# Shaping a nanobody against ferredoxin

The target is ferredoxin: MAYKIEINGAECISCGVCEATCPEVYKMNDEGKSVPIQPVIEDLGCAQEAADNCPVQCITITEQ

The starting nanobody, numbered sequentially like the target: QVKLEESGGGSVQTGGSLRLTCAASGRTEDLVYMGWFRQAPGKEREFVSGIQFDNGRRGYADSVKGRFTISRDNAKNTVDLQMNSLKPEDTAIYYCAALERYLLGGRIRVEMYWGQGTQVTVSS

All structures and outcomes here are computed rather than measured, so real binding may differ.

## Trial 1

Are Y33W, R58T and R107H together predicted to improve on the starting design?

Yes, and the variant becomes the running best. In CDR1, Trp33 keeps tyrosine's hydrogen bond to the backbone of target Ile13 and its packing against Ile13 and Cys15, though it loses Ser14. Thr58 in CDR2 grazes target Glu31 and Gly32, while CDR3 position 107 still has no lasting contact. The broader ring may cover this nonpolar patch better, but no single change can be credited.

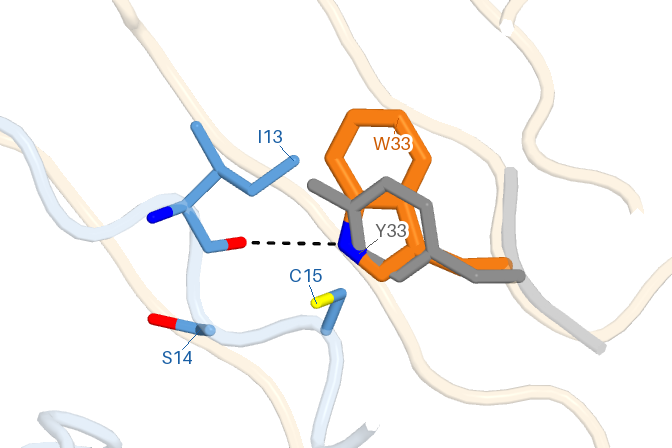
Y33W beside target Ile13, Ser14 and Cys15, with the old side chain gray, the new one orange and target residues blue. Dashes in these pictures mark polar contacts in a single prediction; a bond that most other predictions lack is treated as absent in the text.

## Trial 2

Does the prediction tag R101I with V110A as better, worse or a tie?

Worse. In CDR3, Ile101 rests against target Val17, which arginine only brushed. However, Val110 lies against target Val17 and Asn53, whereas alanine merely skims Asn53. That lost nonpolar bulk may outweigh the new contact.

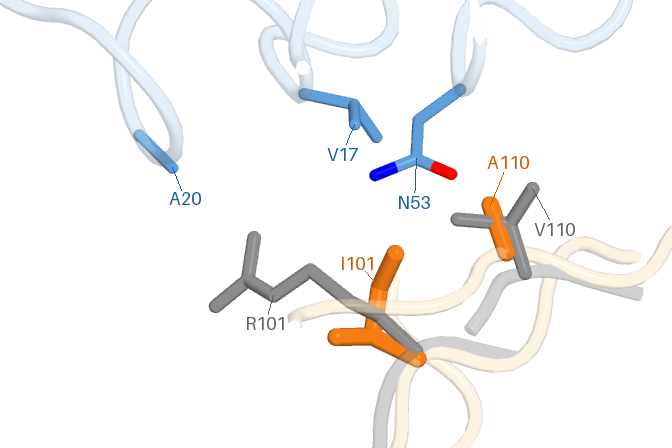
V110A and R101I near target Val17, Ala20 and Asn53.

## Trial 3

Are G59D and M112L good or bad for predicted binding?

Very bad. The model can no longer place the binder reliably. In the running best, Gly59 of CDR2 sits near target Ser14 and Glu31, and Met112 of CDR3 covers target Pro55. Aspartate could crowd the first site and repel Glu31, though the leucine may also contribute.

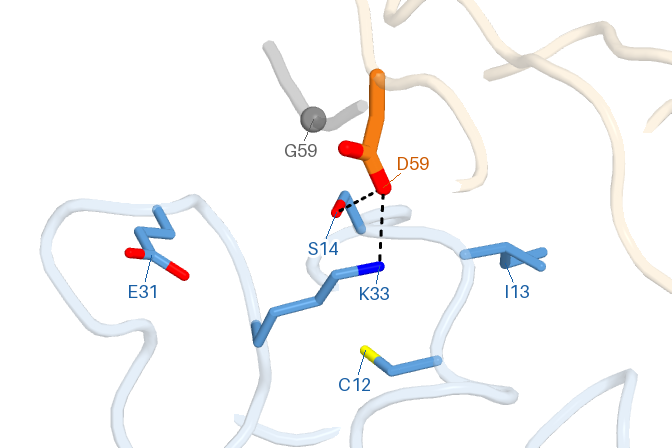
G59D near target Ile13, Ser14, Glu31 and Lys33.

## Trial 4

Is a variant with R57I, G59E and I108F expected to gain or lose affinity?

It is expected to lose a great deal, and no dependable complex emerges. Isoleucine cannot reproduce the salt bridge from CDR2's Arg57 to target Glu19, and glutamate puts another acid near target Glu31. In CDR3, phenylalanine may be too bulky where Ile108 meets target Thr21.

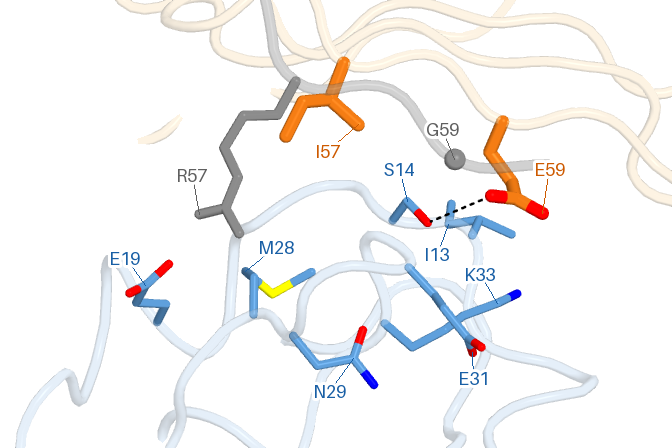
G59E and R57I near target Ser14, Glu19, Met28 and Glu31.

## Trial 5

Do R57H, I108P and V110G make a predicted upgrade over the running best?

No, a severe downgrade, with the binder's placement uncertain. Histidine is shorter than arginine and mostly uncharged, so it is a poor substitute opposite target Glu19. Proline constrains the CDR3 backbone near target Thr21, and glycine removes the side chain covering target Val17 and Asn53.

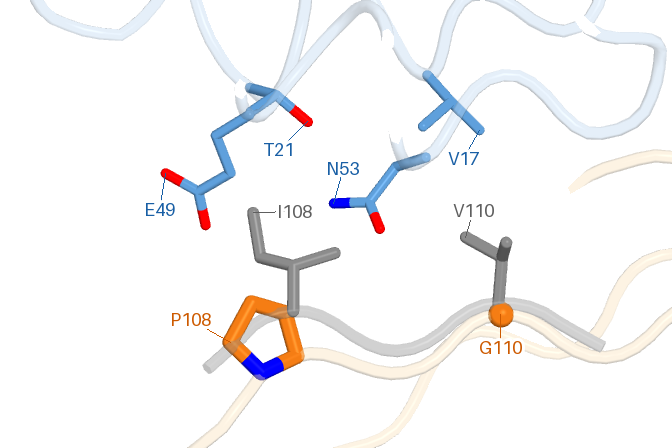
I108P and V110G, overlaid on the earlier pose, near target Val17, Thr21, Glu49 and Asn53.

## Trial 6

Would T58Q, G59N and I108S give a stronger or weaker predicted binder?

Much weaker, despite new hydrogen bonds from Asn59 to target Ser14 and from the Ser108 backbone to target Glu49 and Asn53. Position 108 loses its packing with target Thr21, Gln58 makes no lasting contact, and binder Lys65 loses a salt bridge to target Glu31. The added bonds apparently cannot repay those losses.

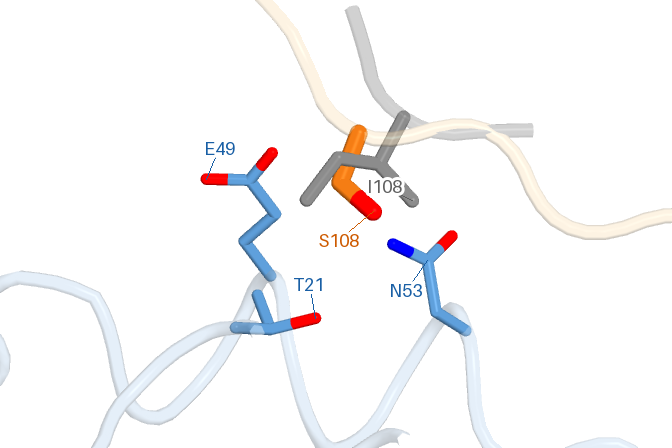
I108S beside target Thr21, Glu49 and Asn53.

## Trial 7

Is the G59A, L99I and I108M variant predicted to improve on the running best?

No, it is a long step backward. In CDR3, Ile99 still meets target Cys15 and Pro55, and Met108 still meets Thr21, while Ala59 grazes target Ile13 and Ser14. Yet the Lys65 salt bridge and Met112's contact with target Pro55 disappear. Even conservative substitutions may disturb a close fit.

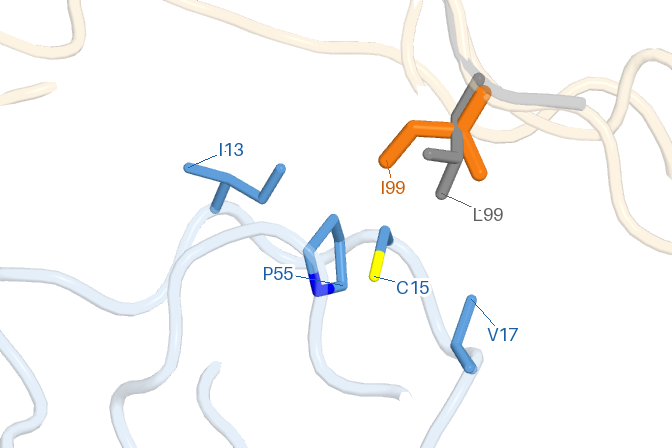
L99I among target Ile13, Cys15, Val17 and Pro55.

## Trial 8

Do Q52L and T58I come out better, worse or tied in the prediction?

Worse. In CDR2, Gln52 donates a hydrogen bond to the backbone of target Ser14 and touches Cys15. Leucine instead meets target Gly16, Glu19 and Ala20 as the binder shifts, and Ile58 sits clear of the target. Trp33 trades its hold on target Ile13 for Val17 and a bond to the Cys15 backbone, seemingly a poorer arrangement.

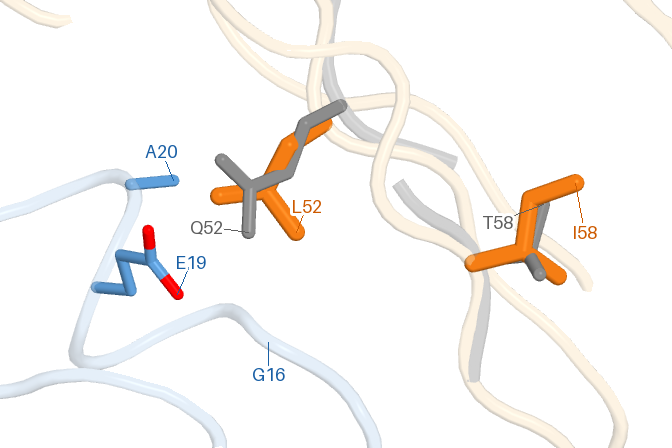
Q52L and T58I near target Gly16, Glu19 and Ala20, with the old binder overlaid on the new pose.

## Trial 9

For modelled binding, are R57M, L99T and V110N good or bad?

Very bad, and the complex cannot be modelled with confidence. Methionine lacks the charge to pair with target Glu19. Threonine and asparagine bring polar groups to where Leu99 and Val110 cover target Cys15, Pro55 and Val17, a surface that probably prefers hydrocarbon.

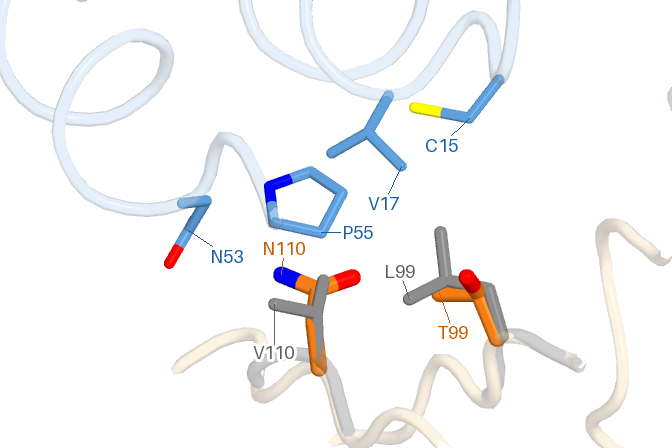
V110N and L99T, overlaid on the earlier pose, near target Cys15, Val17, Asn53 and Pro55.

## Trial 10

Is affinity predicted to rise or fall with G59R, L99V and I108F?

It is predicted to fall sharply, with no trustworthy placement. Arginine might complement target Glu31, but it needs far more room than Gly59. Valine shortens the reach toward target Cys15 and Pro55, and phenylalanine adds bulk by Thr21. Any of these could be responsible.

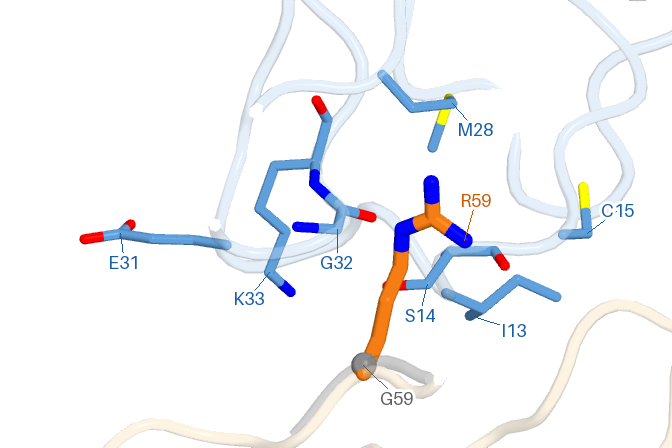
G59R, overlaid on the earlier pose, near target Ser14, Met28, Glu31 and Lys33.

## Trial 11

Is the combination of L99V, R101Q and I108L a predicted upgrade?

No, a major downgrade that leaves the docking unresolved. Glutamine stays polar beside target Val17 and Ala20, while valine and leucine alter the branching of two contacting CDR3 side chains. Nonpolar character alone may be insufficient at binder positions 99 and 108.

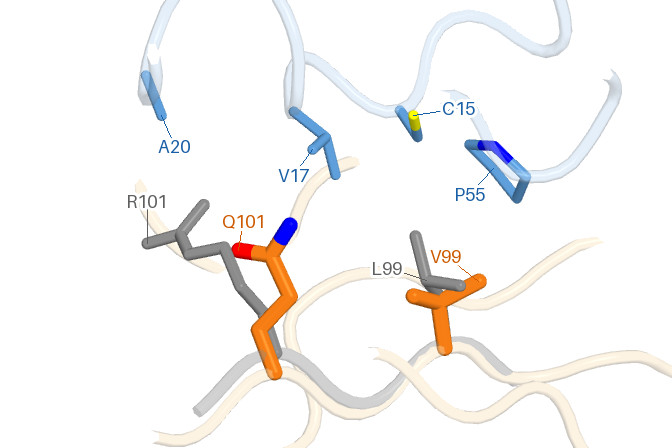
L99V and R101Q, overlaid on the earlier pose, near target Cys15, Val17, Ala20 and Pro55.

## Trial 12

Would Q52T with R101M be a stronger or weaker candidate for binding?

Stronger, the model suggests, and both changes are carried forward. Thr52 gives up the hydrogen bond to target Ser14 but stays against Cys15. Met101 settles onto target Val17 and Ala20, where a flexible nonpolar chain plausibly fits better than charged arginine. Binder Phe37 also gains contact with target Val56, and Arg57 with target Gly32.

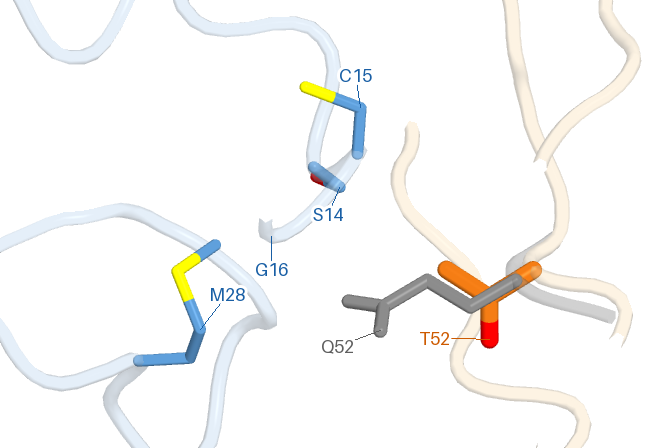
Q52T beside target Ser14, Cys15, Gly16 and Met28.

## Trial 13

Are T52N, I108P and M112F predicted to improve on the running best?

No, they are a step backward. Asn52 swaps packing on target Cys15 for a bond to its backbone. Pro108 and Phe112 keep their predecessors' contacts and add target Glu49 and Ile13, respectively. Binder His107 bonds to Glu49, but Phe37 loses target Val56. This mixed exchange does not clearly explain the decline.

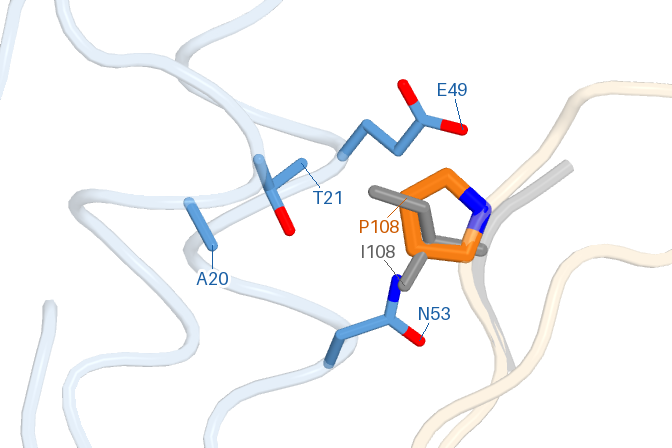
I108P near target Ala20, Thr21, Glu49 and Asn53.

## Trial 14

Is the computed verdict on G59T, I108S and M112L better, worse or a tie?

Far worse. Thr59 hydrogen-bonds to target Ser14 and the Ser108 backbone adds a bond to target Glu49, but Leu112 hardly reaches target Pro55. Trp33 loses its bond to target Ile13, Arg57 its salt bridge, and Phe37 its contact with Val56. A side chain at position 59 may push these neighbors out of place.

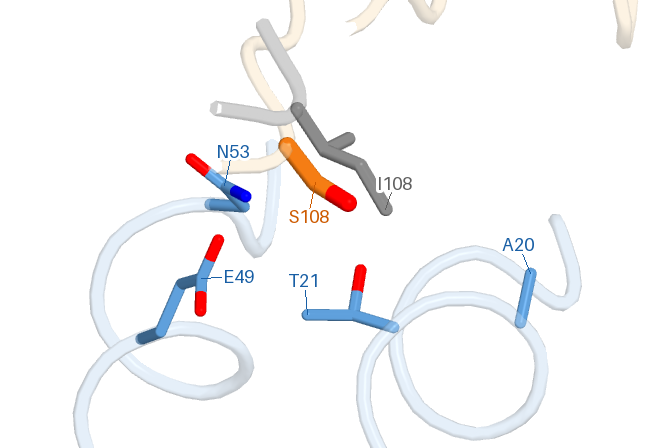
I108S near target Ala20, Thr21, Glu49 and Asn53.

## Trial 15

Are E29D, V32M and E111Y predicted to be good or bad for binding?

Good, and all three join the running best. In CDR1, Met32 reaches target Cys15 and Val17, where the shorter valine made no lasting contact. Binder His107 gains a hydrogen bond to target Glu49 and Ile108 reaches Ala20, although Val110 loses Asn53. Methionine's added coverage is a plausible cause, but Asp29 and Tyr111, both away from the target, could help indirectly.

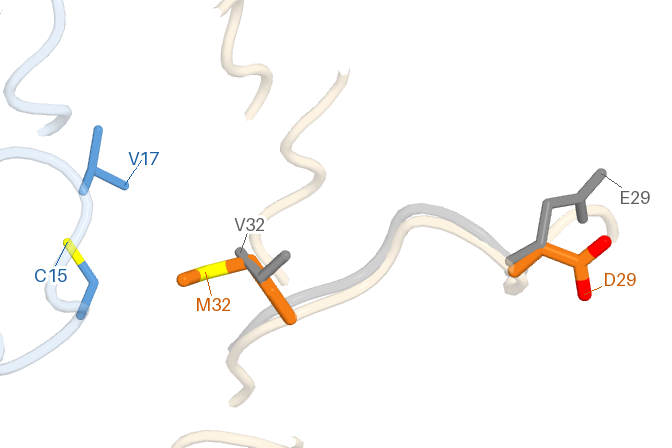
V32M and E29D, with target Cys15 and Val17.

## Trial 16

Should H107R with M112Q be expected to gain or lose affinity?

A large loss is expected. Despite its positive charge, Arg107 only brushes target Glu49, to which histidine hydrogen-bonds. Gln112 still touches target Pro55 and bonds to its backbone, but puts a polar amide against a nonpolar ring, probably at a cost. Ile108 also loses target Ala20, while Val110 regains Asn53.

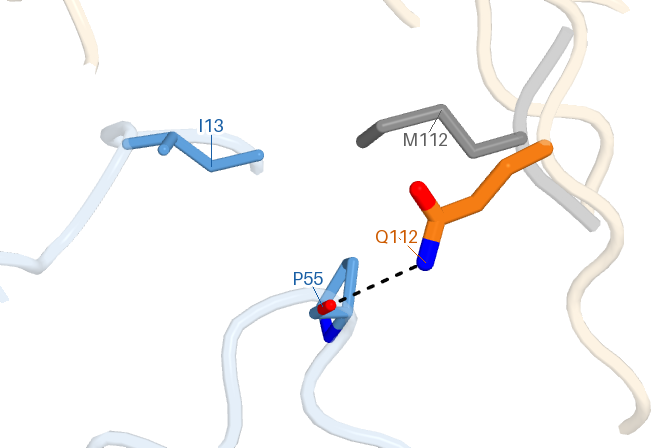
M112Q beside target Ile13 and Pro55.

## Trial 17

Do W33V, T52F and L99I amount to a predicted upgrade?

No, a steep downgrade without a credible binding geometry. Valine has neither tryptophan's broad ring nor its hydrogen-bond donor for target Ile13. Phenylalanine and isoleucine also reshape two binder contacts with target Cys15, so the fit around it may be disrupted from several sides.

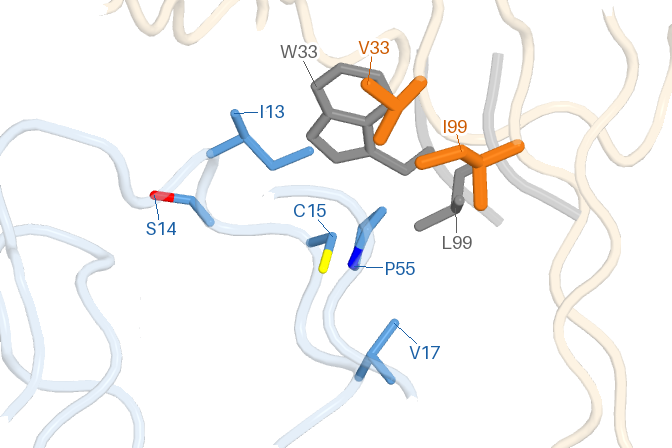
L99I and W33V near target Ile13, Ser14, Cys15, Val17 and Pro55.

## Trial 18

Would T28I with D54R make a stronger or weaker predicted binder?

Neither; it seems about equivalent, and the running best stands. Binder positions 28 in CDR1 and 54 in CDR2 stay clear of the target before and after, which probably explains why such different chemistry matters so little.

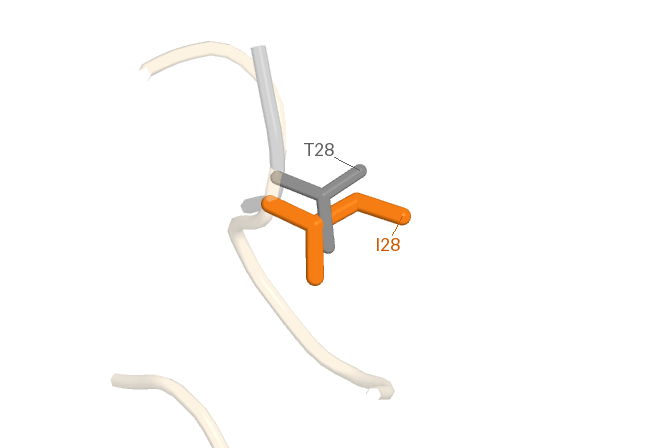
T28I, with no target residue close enough to be drawn.

## What does ferredoxin want from a binder?

The best design overall comes from trial 15 and carries E29D, V32M, Y33W, Q52T, R58T, R101M, R107H and E111Y. Its predicted binding is far better than the start's, and its interface is modelled with confidence.

Its sequence is: QVKLEESGGGSVQTGGSLRLTCAASGRTDDLMWMGWFRQAPGKEREFVSGITFDNGRTGYADSVKGRFTISRDNAKNTVDLQMNSLKPEDTAIYYCAALEMYLLGGHIRVYMYWGQGTQVTVSS

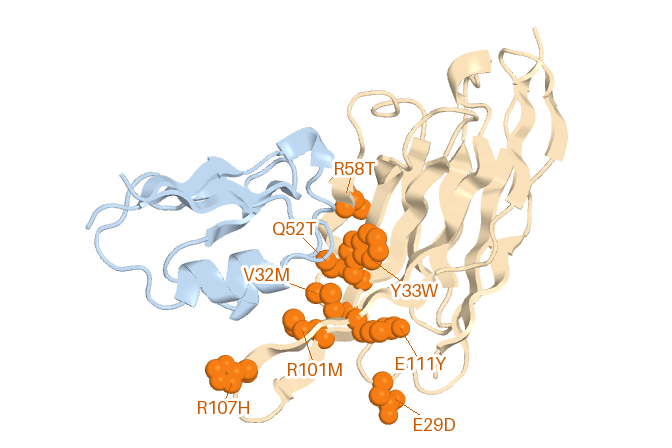
The final complex, with the target pale blue, the binder pale orange and side chains that differ from the start as orange spheres.

The predictions favor well-fitted nonpolar coverage. Binder Trp33 and framework Phe37 and Phe47 surround target Ile13, with the tryptophan also bonding to its backbone. Binder Met32, Trp33, compact Thr52 and Leu99 gather around target Cys15. Leu99 and Met112 cover target Pro55, while Met32, Met101, Ile108 and Val110 spread across the helical patch of target Val17, Ala20 and Thr21.

The favored polar partners are binder Arg57 for target Glu19, His107 for target Glu49, and the Ile108 backbone for target Asn53.

The predictions argue against adding a side chain at binder Gly59, removing Arg57's charge, shrinking Val110, or replacing Leu99, Ile108 or Met112, even conservatively. Because every trial combines changes, these are patterns rather than isolated effects. Extra hydrogen bonds repeatedly fail to rescue variants that give up existing contacts.